Scientist: The target is a LysR substrate-binding domain-containing protein from Actinomycetes.

Target sequence: MIAALLHGDIDAAFGRVHAPLPAGLTHRLVRLEPVDAILSVEHPLANAPTIRPAQLCDSVLWIPGALHRLDFLHRFAESFGIHERAEGANLGLDHFLADLAADTRRFSLLPADVPLPPRPAIRSVPLIGPTPLYAWSLLWRGNGGHPPPDALVSAFVAAAEHNRWLEYDPTRDWLPERNSVDAGASTTS

Starting binder: DTFTPTLRQKNPDTGLIDVYEVTVTKSEDSFFDPEFAIKLKYIKETEKETKDDSKKVIEYILKYQ

Predicted starting complex, target first:
């Protein structure tokens, strides 16, 4: 994503910003998406209507591989006292769900709008008290690049306003420290 | 089928509408942390101020999350 933008292979990207951007790139926070707990139907919390993050302290956070891009999962575990983290192979969503079903104490996290294939062994349960939010950003080259993505930026901004994607209340919601600065800057809505 | 939405932007220097073809690609096979690559290809200038496909681009990305 970052290298492709810098090299001019792509004009914009939509994704999570994991680290400070290099000079020459610009980003804009567009969406704060609620994150669900994903776990076995036999997990002790599987039948709860909602889960508080701290209730997962006795569970195992299952991490699907690519560690440098999984900062959200590590910050979640640190913030809510999740003592045990384990890494699975990054072999795709089907393997990840099978790994979660194999151990009733495992859980993981997915943004709420990620499509899950139907699996009778897996539950998705909303996290509340606080609600963890996944930050999505539009990234592009700064004002020296072409083509300028002004229409694209305007489209994302309009969608964010229409859908209220940037609503954030630090008493009810949780963001990793890096993302909370950007969300605070957007609180004028 | 190929999904080739367009974006339209008024050029402040010419007063005409620049038209771009948009290509969106999901650029990584990580289901937790997906990334979407966006290419813009300049097509033409036009005098027509018509509605572009910008909402369709957003909806397309949301479908492939």
């Amino acid at each position: 994503m970052i290298a492709a933008l810098l090299h001019g292979d792509i004009d914009a990207a939509f994704g999570r910003v994991h680290a400070p951007l290099p000079a020459g790139l610009t980003h804009r926070l567009v969406r704060l998406e609620p994150v669900d707990a994903i776990l076995s139907v036999e997990h002790p919390l599987a039948n709860a209507p909602t889960i508080r993050p701290a209730q997962l302290c006795d569970s195992v956070l299952w991490i699907p591989g690519a560690l440098h891009r999984l900062d959200f999962l590590h910050r979640f575990a640190e913030s809510f006292g999740i003592h045990e983290r384990a890494e699975g192979a990054n072999l795709g969503l089907d393997h990840f769900l099978a790994d979660l079903a194999a151990d009733t104490r495992r859980f993981s996290l997915l943004p709420a709008d990620v499509p899950l294939p139907p699996r009778p062994a897996i539950r998705s349960v909303p996290l509340i008290g606080p609600t963890p939010l996944y930050a999505w950003s539009l990234l592009w080259r700064g004002n020296g690049g072409h083509p300028p993505p002004d229409a694209l930026v305007s489209a994302f901004v309009a969608a964010a306003e229409h859908n209220r994607w940037l609503e954030y209340d630090p008493t009810r919601d949780w963001l990793p420290e890096r993302n909370s600065v950007d969300a605070g800057a957007s609180t004028t809505s | 089928d190929t999904f080739t939405p367009t974006l339209r932007q008024k050029n402040p220097d010419t007063g005409l509408i620049d038209v771009y073809e948009v290509t969106v690609t999901k650029s990584e096979d990580s289901f937790f942390d997906p990334e979407f690559a966006i290419k813009l290809k300049y097509i033409k200038e036009t005098e027509k101020e018509t509605k572009d496909d910008s909402k369709k681009v957003i909806e397309y990305i949301l479908k492939y999350q």

Colleague: All structures and binding outcomes here come from predictions, not measurements.

Scientist: What does E35D+Q65A do to the binder?

Colleague: It is predicted to be tolerated, so the start remains the working design. The shorter loop acid keeps its salt bridge to target R69. At the binder's tip, alanine gives up a hydrogen bond to target R31 and contact with W136, at no evident cost.

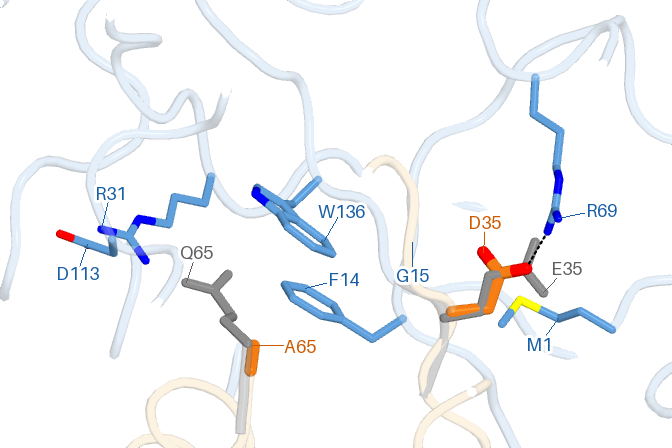
E35D+Q65A near target R69, R31 and W136, with old side chains gray, new ones orange and target residues blue. Here and below, any dashes link polar atoms that lie close in one sampled model; some don't hold up in repeat predictions, and the text doesn't count them.

Scientist: And S30D+A37S+L40I?

Colleague: The calculation is indifferent. In the binder's third strand, S37 still meets target I10, and I40 keeps the backbone hydrogen bond to D11 while reaching P148 and P149. Loop residue D30 only grazes the target. Binder D33 and E35 lose their salt bridges to R69, so those look dispensable.

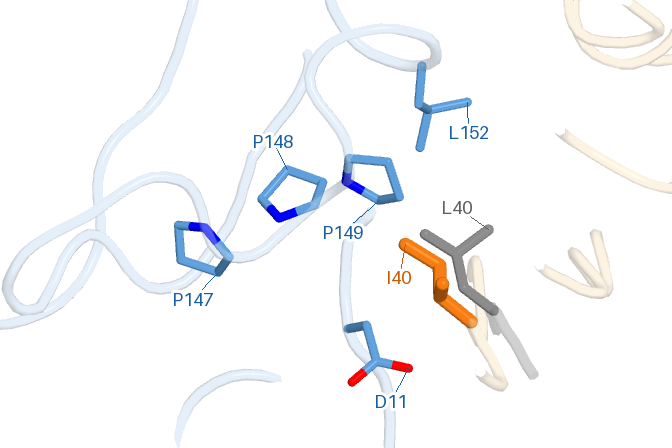
L40I beside target D11, P148 and P149.

Scientist: What about S30N+L62Q?

Colleague: It outperforms in silico and becomes the working design. Where serine hardly reached the target, N30 hydrogen-bonds to the backbone of target P64, plausibly steadying the binder's loop. In the helix, Q62 lies against target W165 as leucine did. Either swap could be responsible.

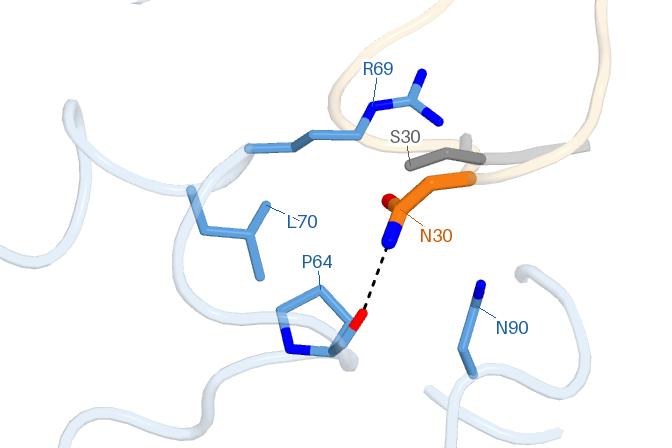
S30N near target P64, R69 and N90.

Scientist: How does Q9F+I38R+L40N fare?

Colleague: It is predicted to be severely damaging, and no reliable bound arrangement emerges. Binder Q9 had hydrogen-bonded to the backbone of target D150 and A151, which phenylalanine's side chain cannot do. I38 lay against target A12 and F156, and L40 against P148 and P149. Charged or polar groups probably suit those nonpolar surfaces poorly.

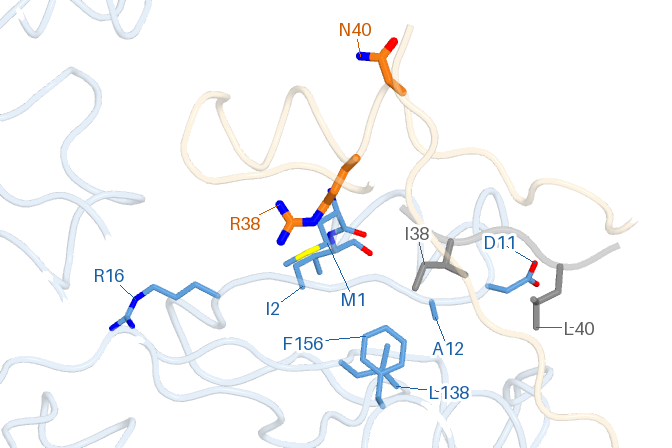
L40N and I38R laid onto the earlier design's pose, near target D11, A12 and F156.

Scientist: Next, N30P+L40I?

Colleague: The calculation disfavors it. Proline touches target N90 but cannot donate the hydrogen bond to P64, and neighboring binder D29 loses its backbone bond to N90. I40 keeps leucine's partners, so I suspect the proline.

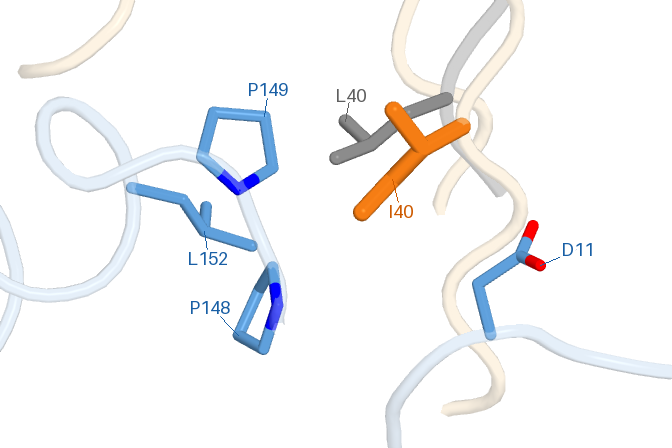
L40I among target D11, P148, P149 and L152.

Scientist: What happens with S54A+I58V in the helix?

Colleague: The pair is predicted to be tolerated, without displacing the working design. A54 only skims the target. The smaller V58 loses target A159 but retains A155 and F156, apparently enough hydrophobic contact.

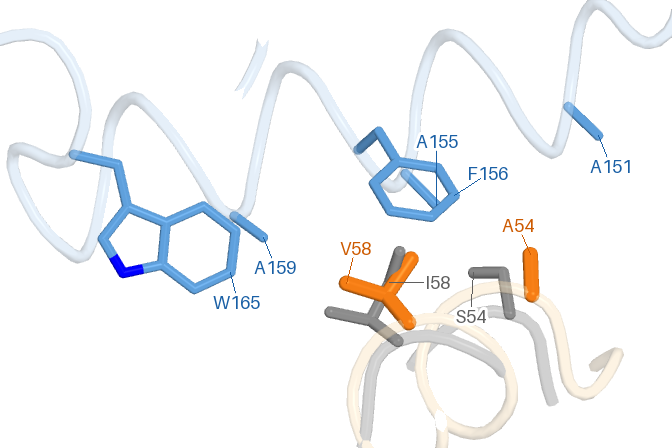
I58V and S54A facing target A151, A155, F156 and A159.

Scientist: And L7F+D33N?

Colleague: This variant underperforms in silico. In the first strand, F7 meets target A151 and L152 as leucine did, though binder Q9 loses its bond to A151. In the loop, neutral N33 keeps its bond to target Y134 but loses the hydrogen bond to H18 and the salt bridge to R69. Either site could contribute.

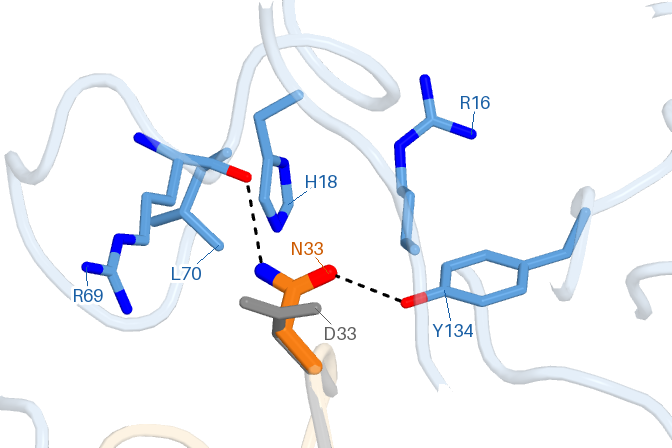
D33N near target H18, R69 and Y134.

Scientist: What of Q9I+E35R?

Colleague: It is predicted to be damaging. Isoleucine touches target A151 but cannot replace glutamine's hydrogen bonds to the backbone there. R35 finds a hydrogen bond to target H18, yet puts a positive charge where an acid paired with R69.

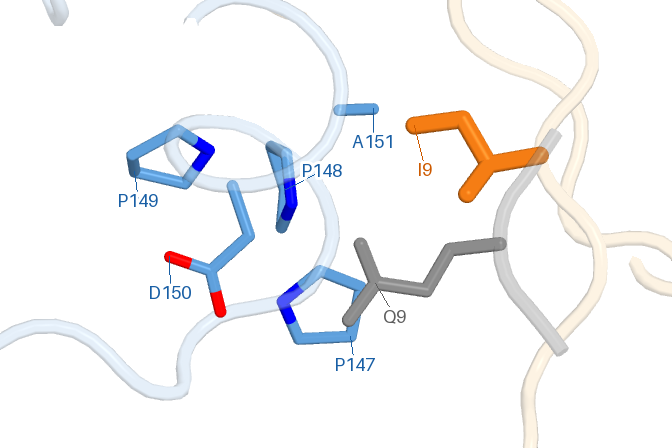
Q9I beside target P149, D150 and A151.

Scientist: Then F31Y+L40S?

Colleague: It is disfavored by the calculation. Y31 occupies phenylalanine's pocket, formed by target P64, G92, L93, F96 and L110, where a hydroxyl may be unwelcome. S40 adds a hydrogen bond to target D11 but loses P149, perhaps a poor trade for nonpolar bulk.

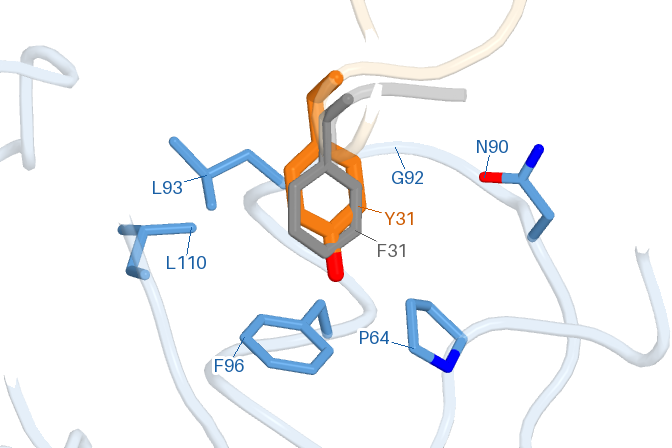
F31Y among target P64, G92, L93, F96 and L110.

Scientist: How about Q9V+D29N+D33Q?

Colleague: It underperforms in silico. V9 forfeits the bonds to the target's backbone and scarcely reaches A151. Neutralizing both loop acids removes their salt bridges to target R69, and Q33 also loses the hydrogen bonds to H18 and Y134. Since R69 bridges seemed expendable earlier, the hydrogen bonds may matter more.

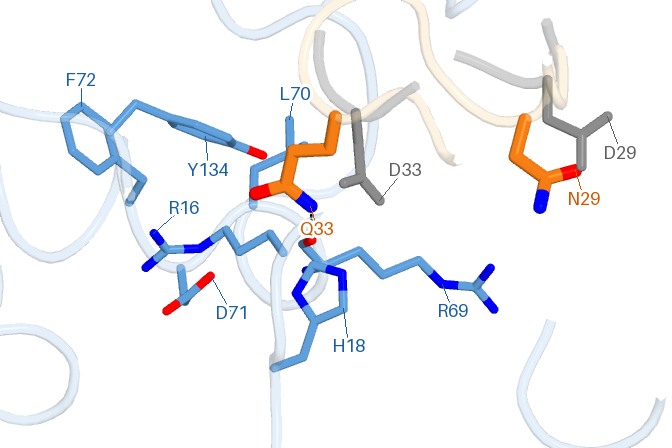
D33Q and D29N near target H18, R69 and Y134.

Scientist: And F31L+A37Q+I38V?

Colleague: The calculation goes against it. L31 retains target L93, F96 and L110 but misses P64 and G92, suggesting an underfilled pocket. Q37 still meets target I10. V38 preserves the backbone pairing with target D11 and A12, while touching L152 instead of F156.

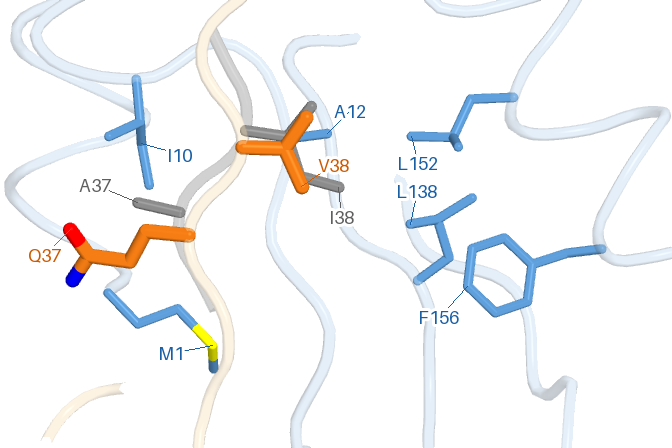
I38V and A37Q near target I10, A12, L152 and F156.

Scientist: What comes of L7H+N30S+E35D?

Colleague: It underperforms badly in silico. H7 sets a polar ring against target A151 and L152, S30 surrenders the bond to P64, and D35 now lacks the R69 salt bridge. S30 was in the start and D35 was tolerated earlier, which casts suspicion on histidine, but the contacts don't fully explain so large a drop.

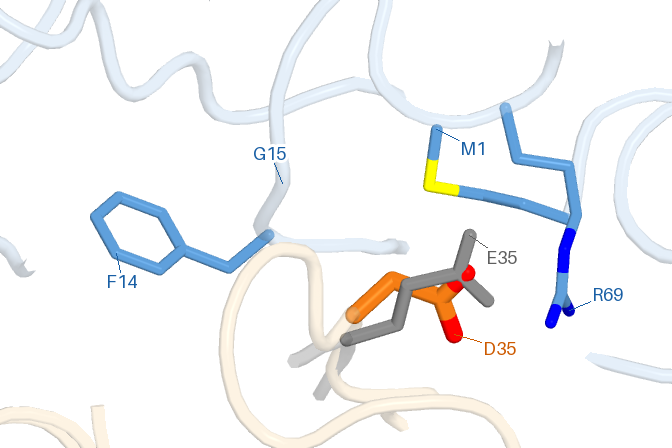
E35D near target M1 and R69.

Scientist: What about P5A+L40I+Q65R?

Colleague: It is predicted to be advantageous and becomes the working design. R65 forms a salt bridge with target E33 and lies against V114 and W136, despite the like charge of nearby R31. Binder Q62 now hydrogen-bonds to R31, as Q65 had. Position 5 makes no lasting contact and I40 keeps leucine's partners, so arginine is the likeliest contributor, though it is never swapped in alone.

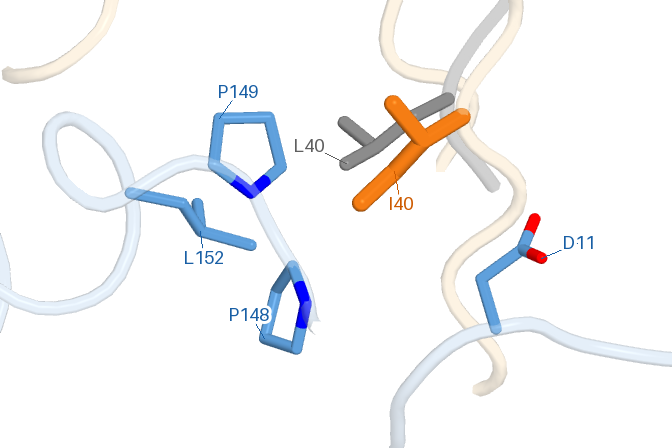
L40I next to target D11, P148 and P149.

Scientist: And A37L+E47K+K63E?

Colleague: It is predicted to be tolerated, and the working design stands. L37 reaches target M1 as well as I10, without evident benefit. The charge reversals fall at binder 47, which has no persistent target contact, and 63, which only brushes target P115.

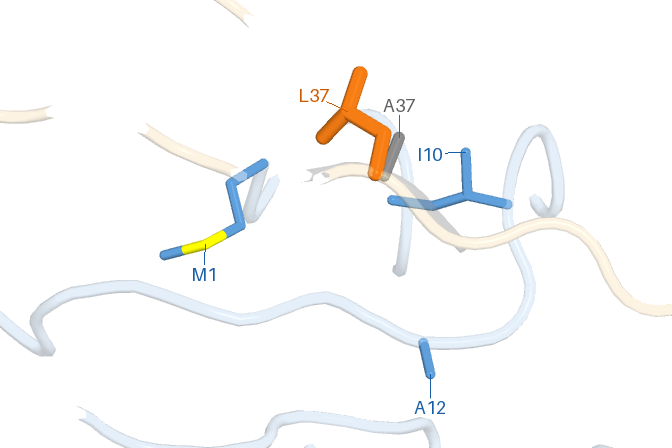
A37L beside target M1, I10 and A12.

Scientist: What about A37L+K63N+Y64N?

Colleague: It comes out level in silico and is not carried forward. L37 again adds target M1, N63 skims P115, and binder position 64 makes no stable contact with either side chain. These helix positions seem peripheral.

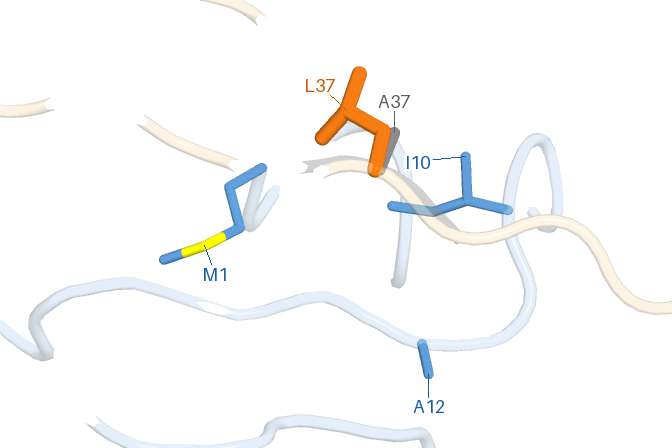
A37L near target M1 and I10.

Scientist: How does L7Y+F32V+R65Y do?

Colleague: It is disfavored by the calculation. Binder F32 nestled among target L70, F72, L73, L109 and Y134, whereas the small valine reaches only P64 and L70. Y65 keeps V114 and W136 but loses the E33 salt bridge, and Y7 loses target P149. The vacated hydrophobic pocket is a plausible cause, though all three swaps could contribute.

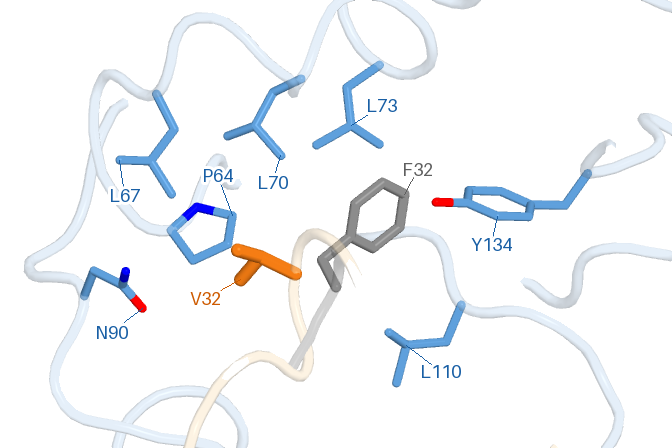
F32V near target P64, L70, L73 and Y134.

Scientist: Which design is best overall?

Colleague: The one carrying P5A+S30N+L40I+L62Q+Q65R, which outperforms the start in silico and has a confidently predicted interface.

Final binder: DTFTATLRQKNPDTGLIDVYEVTVTKSEDNFFDPEFAIKIKYIKETEKETKDDSKKVIEYIQKYR

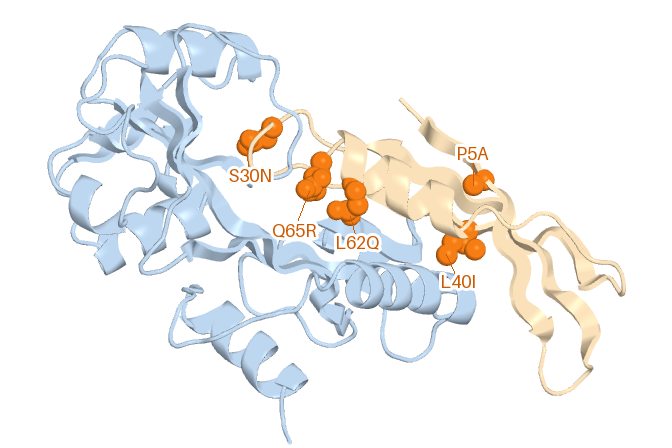
The final complex, with the target pale blue, the binder pale orange and side chains that differ from the start as orange spheres.

Scientist: So what does this target want from a binder?

Colleague: Bearing in mind that the swaps always come in groups, the predictions favor phenylalanines at binder 31 and 32, filling the hydrophobic pockets around target L93 and L73. Binder F36 and I38 pair through their backbones with target F14, D11 and A12, with leucine or isoleucine at 40 beside P148 and P149. Nonpolar L7 covers target L152, while binder 58 and 61 cover F156.

The favored polar groups have specific partners: binder Q9 with the backbone of target D150 and A151, D33 with H18, and probably N30 with the P64 backbone, Q62 with R31 and R65 with E33. Binder 37, 47, 54, 63 and 64 appear permissive. The calculation argues against shrinking the phenylalanines, making 7, 31, 38 or 40 more polar, replacing Q9 with a hydrophobic residue, neutralizing D33, or placing proline at 30.